# Side-chain requirements of a minibinder for a TetR/AcrR C-terminal domain

A largely hydrophobic helical surface bordered by charged residues poses two chemical problems. A binder must cover the nonpolar side chains with groups of matching shape, and it must leave nearby polar groups either paired or solvated. The target here, a TetR/AcrR family transcriptional regulator C-terminal domain-containing protein from Actinomycetes, presented such a surface to a 94-residue minibinder.

Target sequence: MAGARPPNTPTLARIPEYGLRALEDSGLSLPQAATVIYTAVHYTFGHVIEEQDSADAQLTKEFERAYPTVARTMTEGRRAGLTATDVFDAGLSLIIGKQ

Starting binder: MSRRRRRRLRATLAKQRKTLRRYERAADRIRNPRRRRRLEEFLRELEEFLDELEEDVDDDDDEDDRYEFALMNSYLSIARLVLVLLRRRRRRRR

Computed backbone of the complex, before any changes:
């Protein structure tokens, strides 16, 4: 019996139940829907925690020299106007595929 | 210290409620009645959870609040995915 508040205990079984119903009616099998929920929850947790801990990254010449591909990624994203929300939404859509 | 954290949490709740209202408006545009009702039921459960989080902000339970706020964002992500899937299915039916 869990006396502490462990991370693996769902907060509300009702919300996952209704989420599964909605996903199933949108065309997923229940195993697919469970996978979507599991993946979306963990993906979103990682995003939320990283946002709380984010610091302004500055592109220095030392950083660009050490990590040129990372630096190019940051520069191209800024030039294209990609926000963190845009990147998060694109990753979220990958969970359910391209179709 | 506690007041600064509480203000931040209330701002987060306001953003989450705004997102929820946006999804509710999108749900109204779903033409299939069964699929619309399923999504609306899900969004109603999320609103109840959000109401509980608002009560918890006044109780000064810091660790649970962080976890539950991340969980609420996770459920909003799932609602968004339902909306995307429902839009894709509508196109296939023509």
């Amino acid at each position: 019996m869990a006396g502490a508040r462990p991370p693996n205990t769902p907060t509300l079984a009702r919300i996952p139940e209704y989420g599964l119903r909605a996903l199933e009616d949108s065309g997923l099998s229940l195993p697919q829907a469970a996978t979507v929920i599991y993946t979306a929850v963990h993906y979103t947790f990682g995003h939320v925690i990283e946002e709380q801990d984010s610091a302004d990254a500055q592109l220095t010449k030392e950083f660009e020299r050490a990590y040129p591909t990372v630096a190019r990624t940051m520069t191209e994203g800024r030039r294209a106007g990609l926000t963190a929300t845009d990147v998060f939404d694109a990753g979220l859509s990958l969970i359910i595929g391209k179709q | 210290m506690s007041r600064r954290r509480r203000r931040r949490l209330r701002a987060t709740l306001a953003k989450q409620r705004k997102t929820l209202r946006r999804y509710e408006r999108a749900a109204d545009r779903i033409r299939n009645p069964r699929r619309r009702r399923r999504l609306e039921e899900f969004l109603r459960e999320l609103e109840e959870f959000l109401d509980e989080l608002e009560e918890d902000v006044d109780d000064d339970d810091d660790e649970d609040d962080r976890y539950e706020f991340a969980l609420m964002n996770s459920y909003l992500s799932i609602a968004r995915l339902v909306l995307v899937l429902l839009r894709r299915r509508r196109r296939r039916r023509r």

All structures, and all judgments of stronger, weaker or unchanged binding, were computed rather than measured. Each trial modified the baseline, meaning the best design up to that point. Residues belong to the binder unless identified as the target's.

Initially, binder helix 2 ran along target L12 to D25. Helix 3 covered target L23, I37, F45, V48, L92 and I96, among others.

## Helix 3 and the rim around target D25 and S26

Trial 1 combined N73->I, S74->I and R88->Y. All told, the variant was predicted to bind the target far more weakly. N73 had rested on target V48, while S74 and R88 had hydrogen-bonded to the backbone of target V41 and G97, respectively. The variant could not be placed reliably, so its contacts were unknown. A branched isoleucine may have fitted poorly in the space of S74, but that substitution was not tested alone.

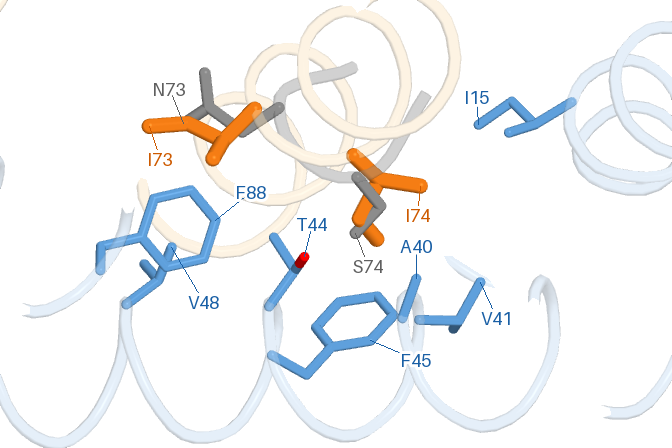
S74->I and N73->I near target V41, T44 and V48, with old side chains in gray, new ones in orange and target residues in blue. Here and below, any dashes link polar atoms that lie close in one sampled model; a bond that most other predictions lack is treated as absent in the text.

Trial 2 paired R38->S with A70->Y. In silico, affinity was about on par with the baseline, which was retained. S38 replaced a salt bridge to target D25 with a hydrogen bond and removed a positive charge beside target R21. Y70 kept alanine's contacts, reached target I49 and hydrogen-bonded to target Q52. Gains and losses may have offset each other.

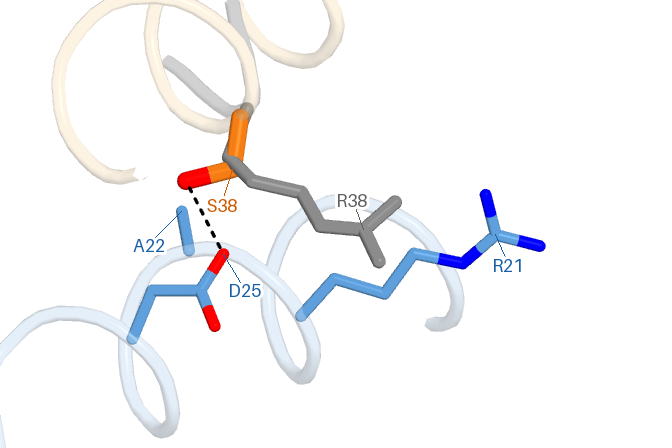
R38->S beside target R21, A22 and D25.

With D64->Y, L85->R and L86->H in place in trial 3, the target was predicted to be engaged better than by the baseline. L85 had offered only packing, against target S26, L28 and I96. R85 still lay against target S26 and L28, and added hydrogen bonds to the side chain and backbone of target S26 and the backbone of target Q99. Arginine's aliphatic stem and polar tip plausibly suited this boundary. H86 stayed on target S26, and loop position 64 had no persistent contact before or after.

The binder also shifted, pairing R66 with target E51 and hydrogen-bonding S74 to target T44. No single substitution could be credited, and all three were carried forward.

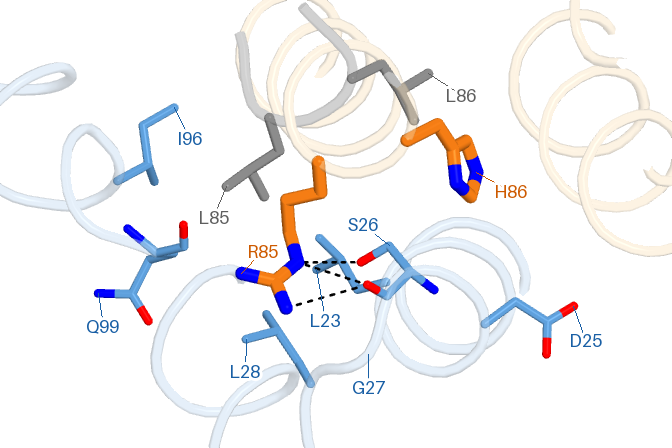
L85->R and L86->H near target S26, L28 and Q99.

Trial 4 evaluated L39->V and A70->S, and the resulting binder was modelled as about as tight as the baseline, which stood. Valine gave up a marginal contact with target A22, and serine, like alanine, only grazed target T44, V48 and F88. Little at the interface had changed.

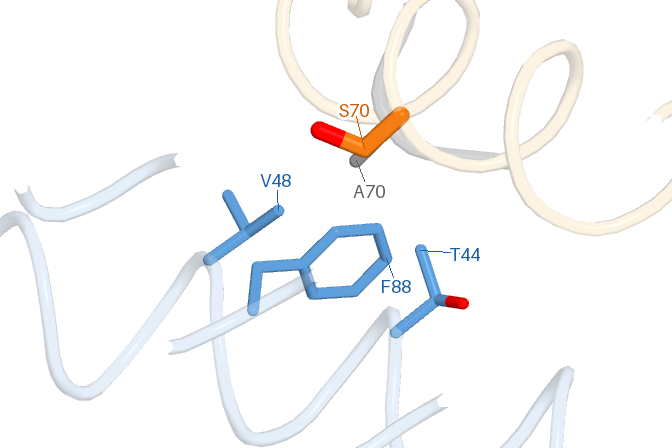
A70->S facing target T44, V48 and F88.

Trial 5 introduced A70->Y, L81->Y and V82->I. Overall, predicted binding was essentially no different, and none was kept. Y70 spread over target H47, V48, E51 and F88 and hydrogen-bonded to that glutamate. Y81 retained target L23 but lost leucine's contacts with target I96 and Q99, while I82 had the same partners as valine. Losses near the target's C-terminus may have cancelled a gain at position 70.

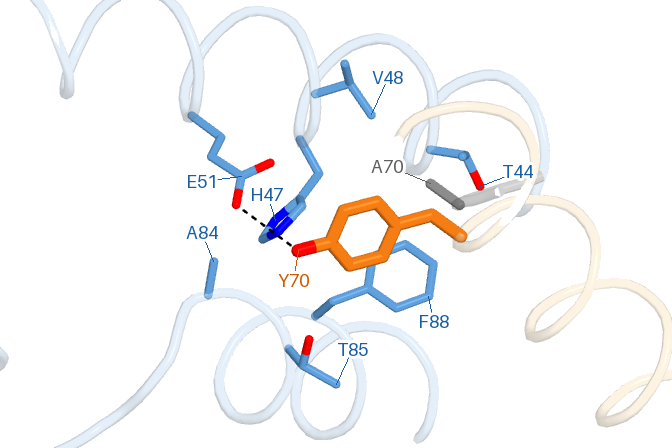
A70->Y among target H47, V48, E51 and F88.

## Helix 2 and the hydrophobic center

Trial 6 made the substitutions R38->Q and L81->I. Computed affinity declined, and the baseline was retained. Q38 lost the salt bridge to target D25, and I81 exchanged contact with target Q99 for target V36. In the shifted pose, R35 took over the salt bridge, but E41 and E45 left target Y18, and F42 left target G19. Poorer seating of helix 2 was a plausible cause, and either substitution could have triggered it.

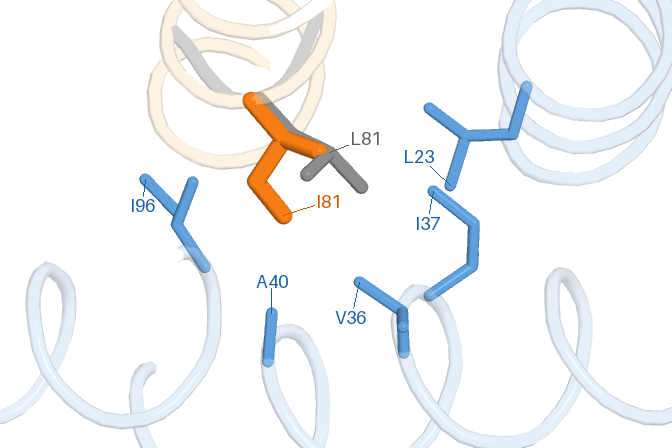
L81->I near target L23, V36 and I96, with the old binder laid onto the new pose.

With F42->L, E45->D and E48->L in trial 7, predicted engagement was far worse than for the baseline, and the variant was discarded. E45 and E48 had both formed salt bridges with target R14; D45 kept one, but L48 had no stable contact. Position 42 lost its aromatic ring beside target Y18 and touched target I15 instead of target G19. Reduced charge pairing and removal of a flat ring from a glycine surface may both have contributed.

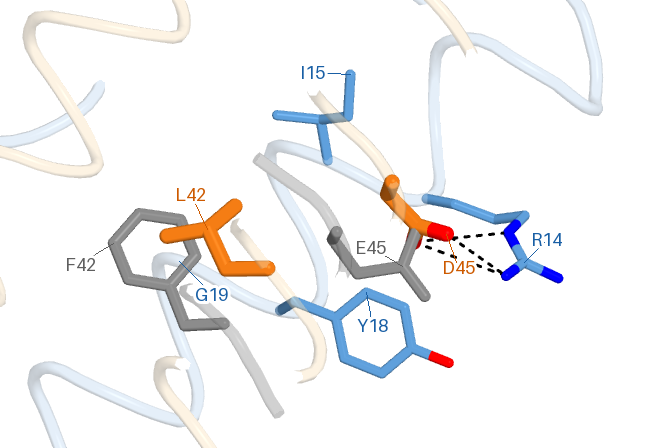
E45->D and F42->L alongside target R14, I15, Y18 and G19.

Trial 8 tested R35->K and S77->L, yielding a binder expected to be looser than the baseline, so neither was adopted. Position 35 remained at the fringe of target D25. L77 packed against target L92 and I96, which serine had only brushed, while R85 lost its hydrogen bond to target Q99. The contacts did not clearly explain the decline, although leucine may have been too bulky here.

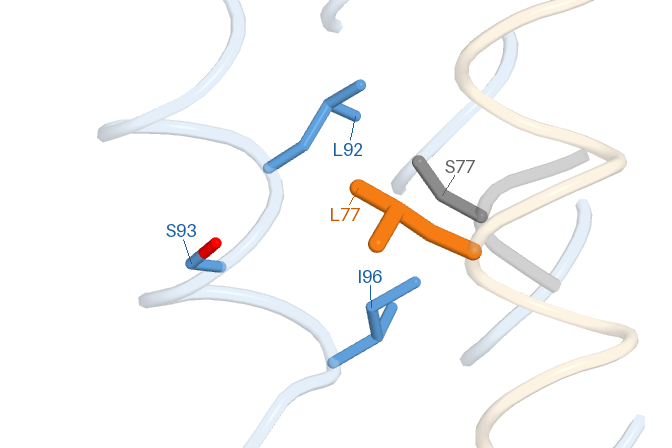
S77->L opposite target L92, S93 and I96.

Trial 9 combined A70->S and I78->V. On balance, the variant was computed to bind much like the baseline, which stayed. S70 settled against target F88, and V78 preserved isoleucine's contacts with target L23 and I37. A slightly smaller hydrophobic side chain apparently sufficed at position 78.

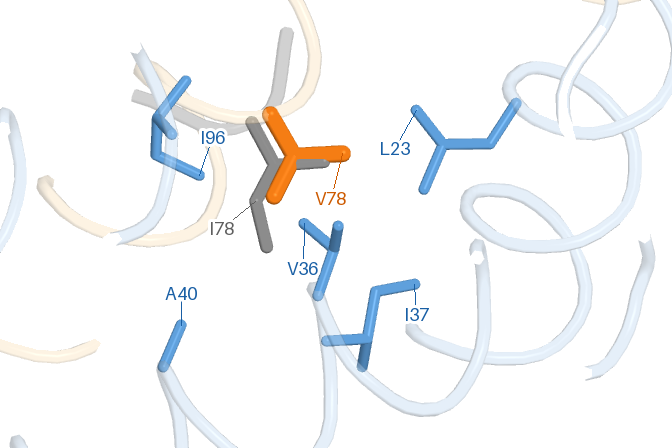
I78->V near target L23, V36 and I37.

Trial 10 paired E41->D with I78->K. In silico, affinity fell far below the baseline, and both were dropped. E41 had lain against target Y18, and I78 against target L23 and I37; the variant gave no trustworthy binding geometry. Since valine had been tolerated, the cost of burying lysine's charge was a likely explanation, though D41 could have contributed.

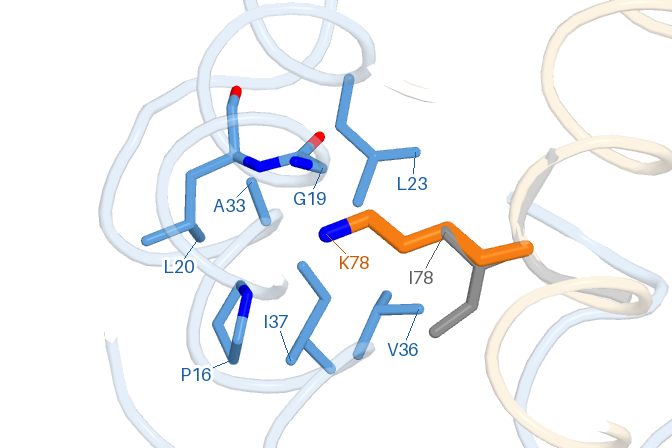
I78->K near target L23, V36 and I37, with the variant laid onto the earlier design's pose.

## The start of helix 3 and the patch around target V48

With L39->V, E48->Q and Y67->P in trial 11, the modelled target was engaged about as well as by the baseline, which was kept. V39 again lacked a lasting contact, and position 67 moved from target T44 and F45 to target F45 and V48. Salt bridges from E48 to target R14 and from R66 to target E51 disappeared, while E41 gained one with target R21, perhaps in compensation. Losing the charge of E48 thus seemed insufficient to explain trial 7.

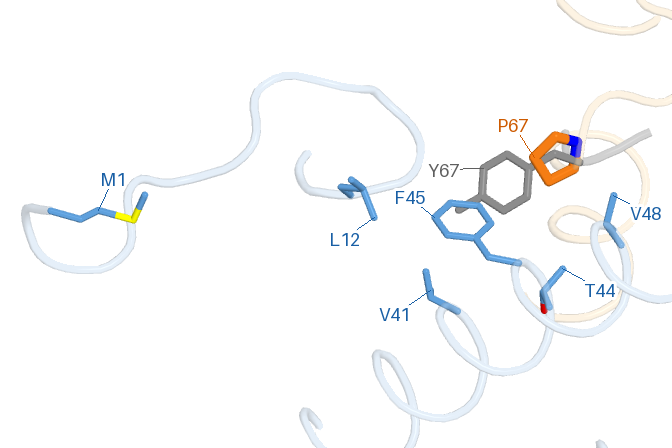
Y67->P near target T44, F45 and V48.

Trial 12 evaluated Y67->L and A70->Y, and the result was predicted to be a tighter binder than the baseline. Both were carried forward. L67 covered target F45 and V48, where tyrosine had covered target T44 and F45. Y70 turned alanine's glancing contacts into packing against target H47, V48, E51 and F88, with a hydrogen bond to target E51. L46 also reached target I15, although hydrogen bonds to target Q99 were lost. Y70 had brought no net gain in trials 2 and 5, so any benefit appeared to depend on the accompanying substitutions.

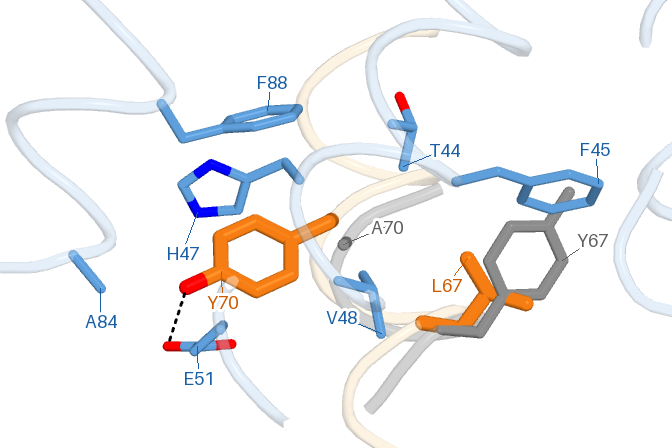
A70->Y and Y67->L among target F45, H47, V48, E51 and F88.

## The polar residues of helix 2

Trial 13 introduced R38->S, E45->Q and D56->T. All told, predicted binding was about the same, and the baseline stood. S38 and Q45 replaced salt bridges with hydrogen bonds to the same partners, target D25 and R14, respectively. Position 56 remained outside the interface. Neutral polar groups seemed adequate at this edge, where water would screen charge pairs.

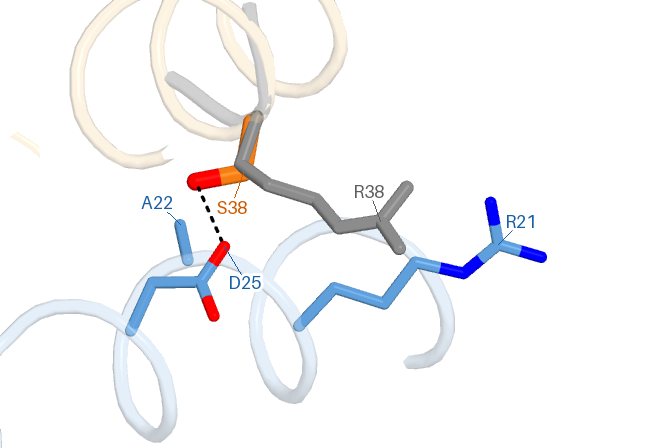
R38->S facing target R21, A22 and D25.

Trial 14 combined R38->S, E55->R and N73->S. Computed affinity was roughly level with the baseline, and none was retained. S38 again traded the salt bridge to target D25 for a hydrogen bond. The charge reversal at position 55 involved no stable target contact, and S73, like asparagine, only skimmed target F88 and L92.

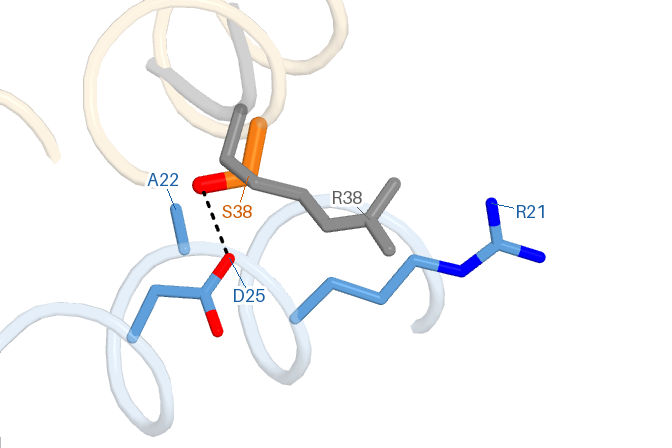
R38->S with neighboring target R21, A22 and D25.

With E52->S and D56->T in trial 15, the target was expected to be held about as well as by the baseline, which remained in use. Neither position made sustained contact before or after. R85 and R88 regained hydrogen bonds to the backbone of target Q99, suggesting that those bonds alone counted for little.

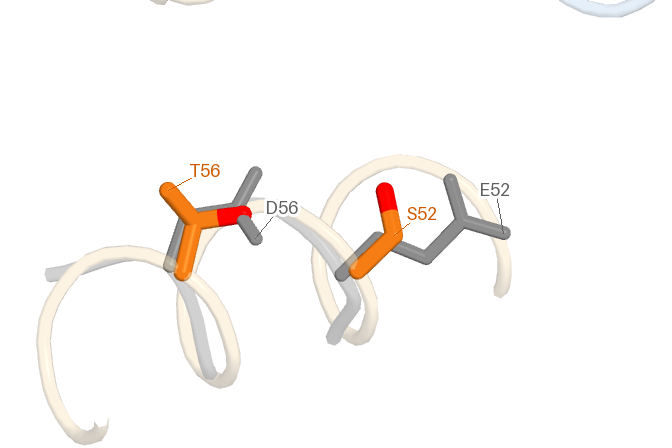
D56->T and E52->S, with no target residue close enough to be drawn.

## The surfaces around target F88 and I15

Trial 16 tested Y70->L, R80->Q and R89->K, and the resulting binder was modelled as far looser than the baseline. It was rejected. L70 touched target F45 and V48 but gave up target H47 and F88 and the hydrogen bond to target E51. K89 lost arginine's hydrogen bond to the backbone of target S26, while position 80 stayed peripheral. Losses at both ends of helix 3 may have added together.

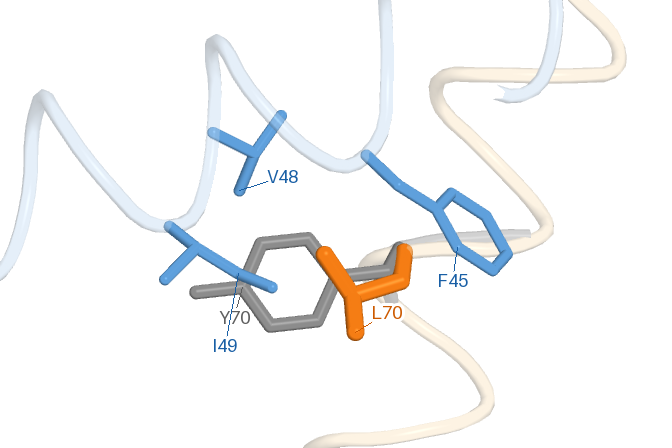
Y70->L near target F45, V48 and I49, with the old binder laid onto the new pose.

Trial 17 paired L46->F with Y75->L. Overall, the variant was predicted to bind far more weakly than the baseline, and neither was kept. Both positions still contacted target I15, but L75 lacked tyrosine's packing against target P16 and V41 and its hydrogen bond to the backbone of target T11. That loss was a plausible cause, though crowding by the larger F46 could not be excluded.

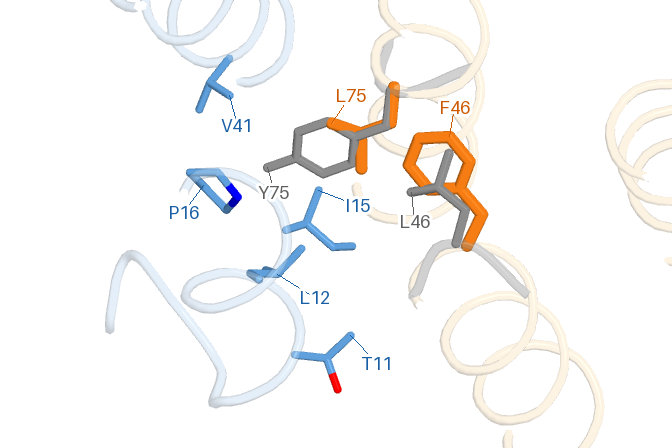
Y75->L and L46->F near target T11, I15, P16 and V41.

## The interface as a whole

The best design overall came from trial 12. It carried D64->Y, Y67->L, A70->Y, L85->R and L86->H, had a confidently modelled interface, and was predicted to bind better than the starting design.

Final binder: MSRRRRRRLRATLAKQRKTLRRYERAADRIRNPRRRRRLEEFLRELEEFLDELEEDVDDDDDEYDRLEFYLMNSYLSIARLVLVRHRRRRRRRR

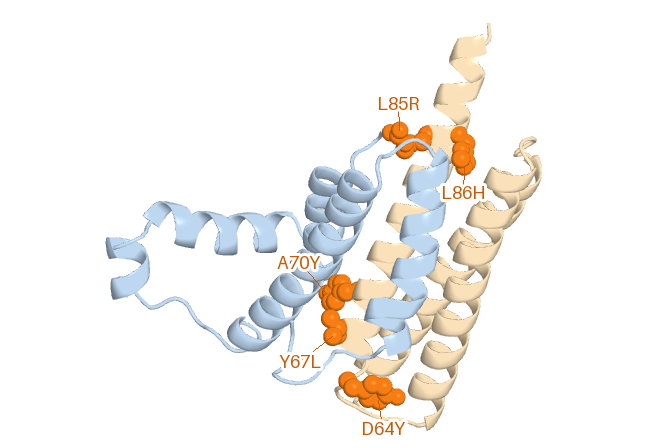
The final complex, with the target in pale blue, the binder in pale orange and side chains that differ from the start as orange spheres.

The predictions favored a hydrophobic center in which binder I78, L81 and V82 gathered around target L23, and F42, L46, F49 and Y75 covered the helix bearing target I15 and Y18. At one end of helix 3 they favored leucine at 67 together with tyrosine at 70, whose ring and hydroxyl could serve nonpolar and polar partners alike. At the other end they favored R85, H86 and R89 around target S26, with the arginines donating hydrogen bonds. Positions 38, 45 and 48 accepted neutral polar residues, and position 78 accepted valine.

The predictions disfavored variants with a charge at 78, larger aliphatic groups in place of S74 or S77, leucine in place of the aromatic rings at 42, 70 or 75, or Q38 combined with I81. Because every trial changed several residues, these preferences were inferences from combinations of substitutions.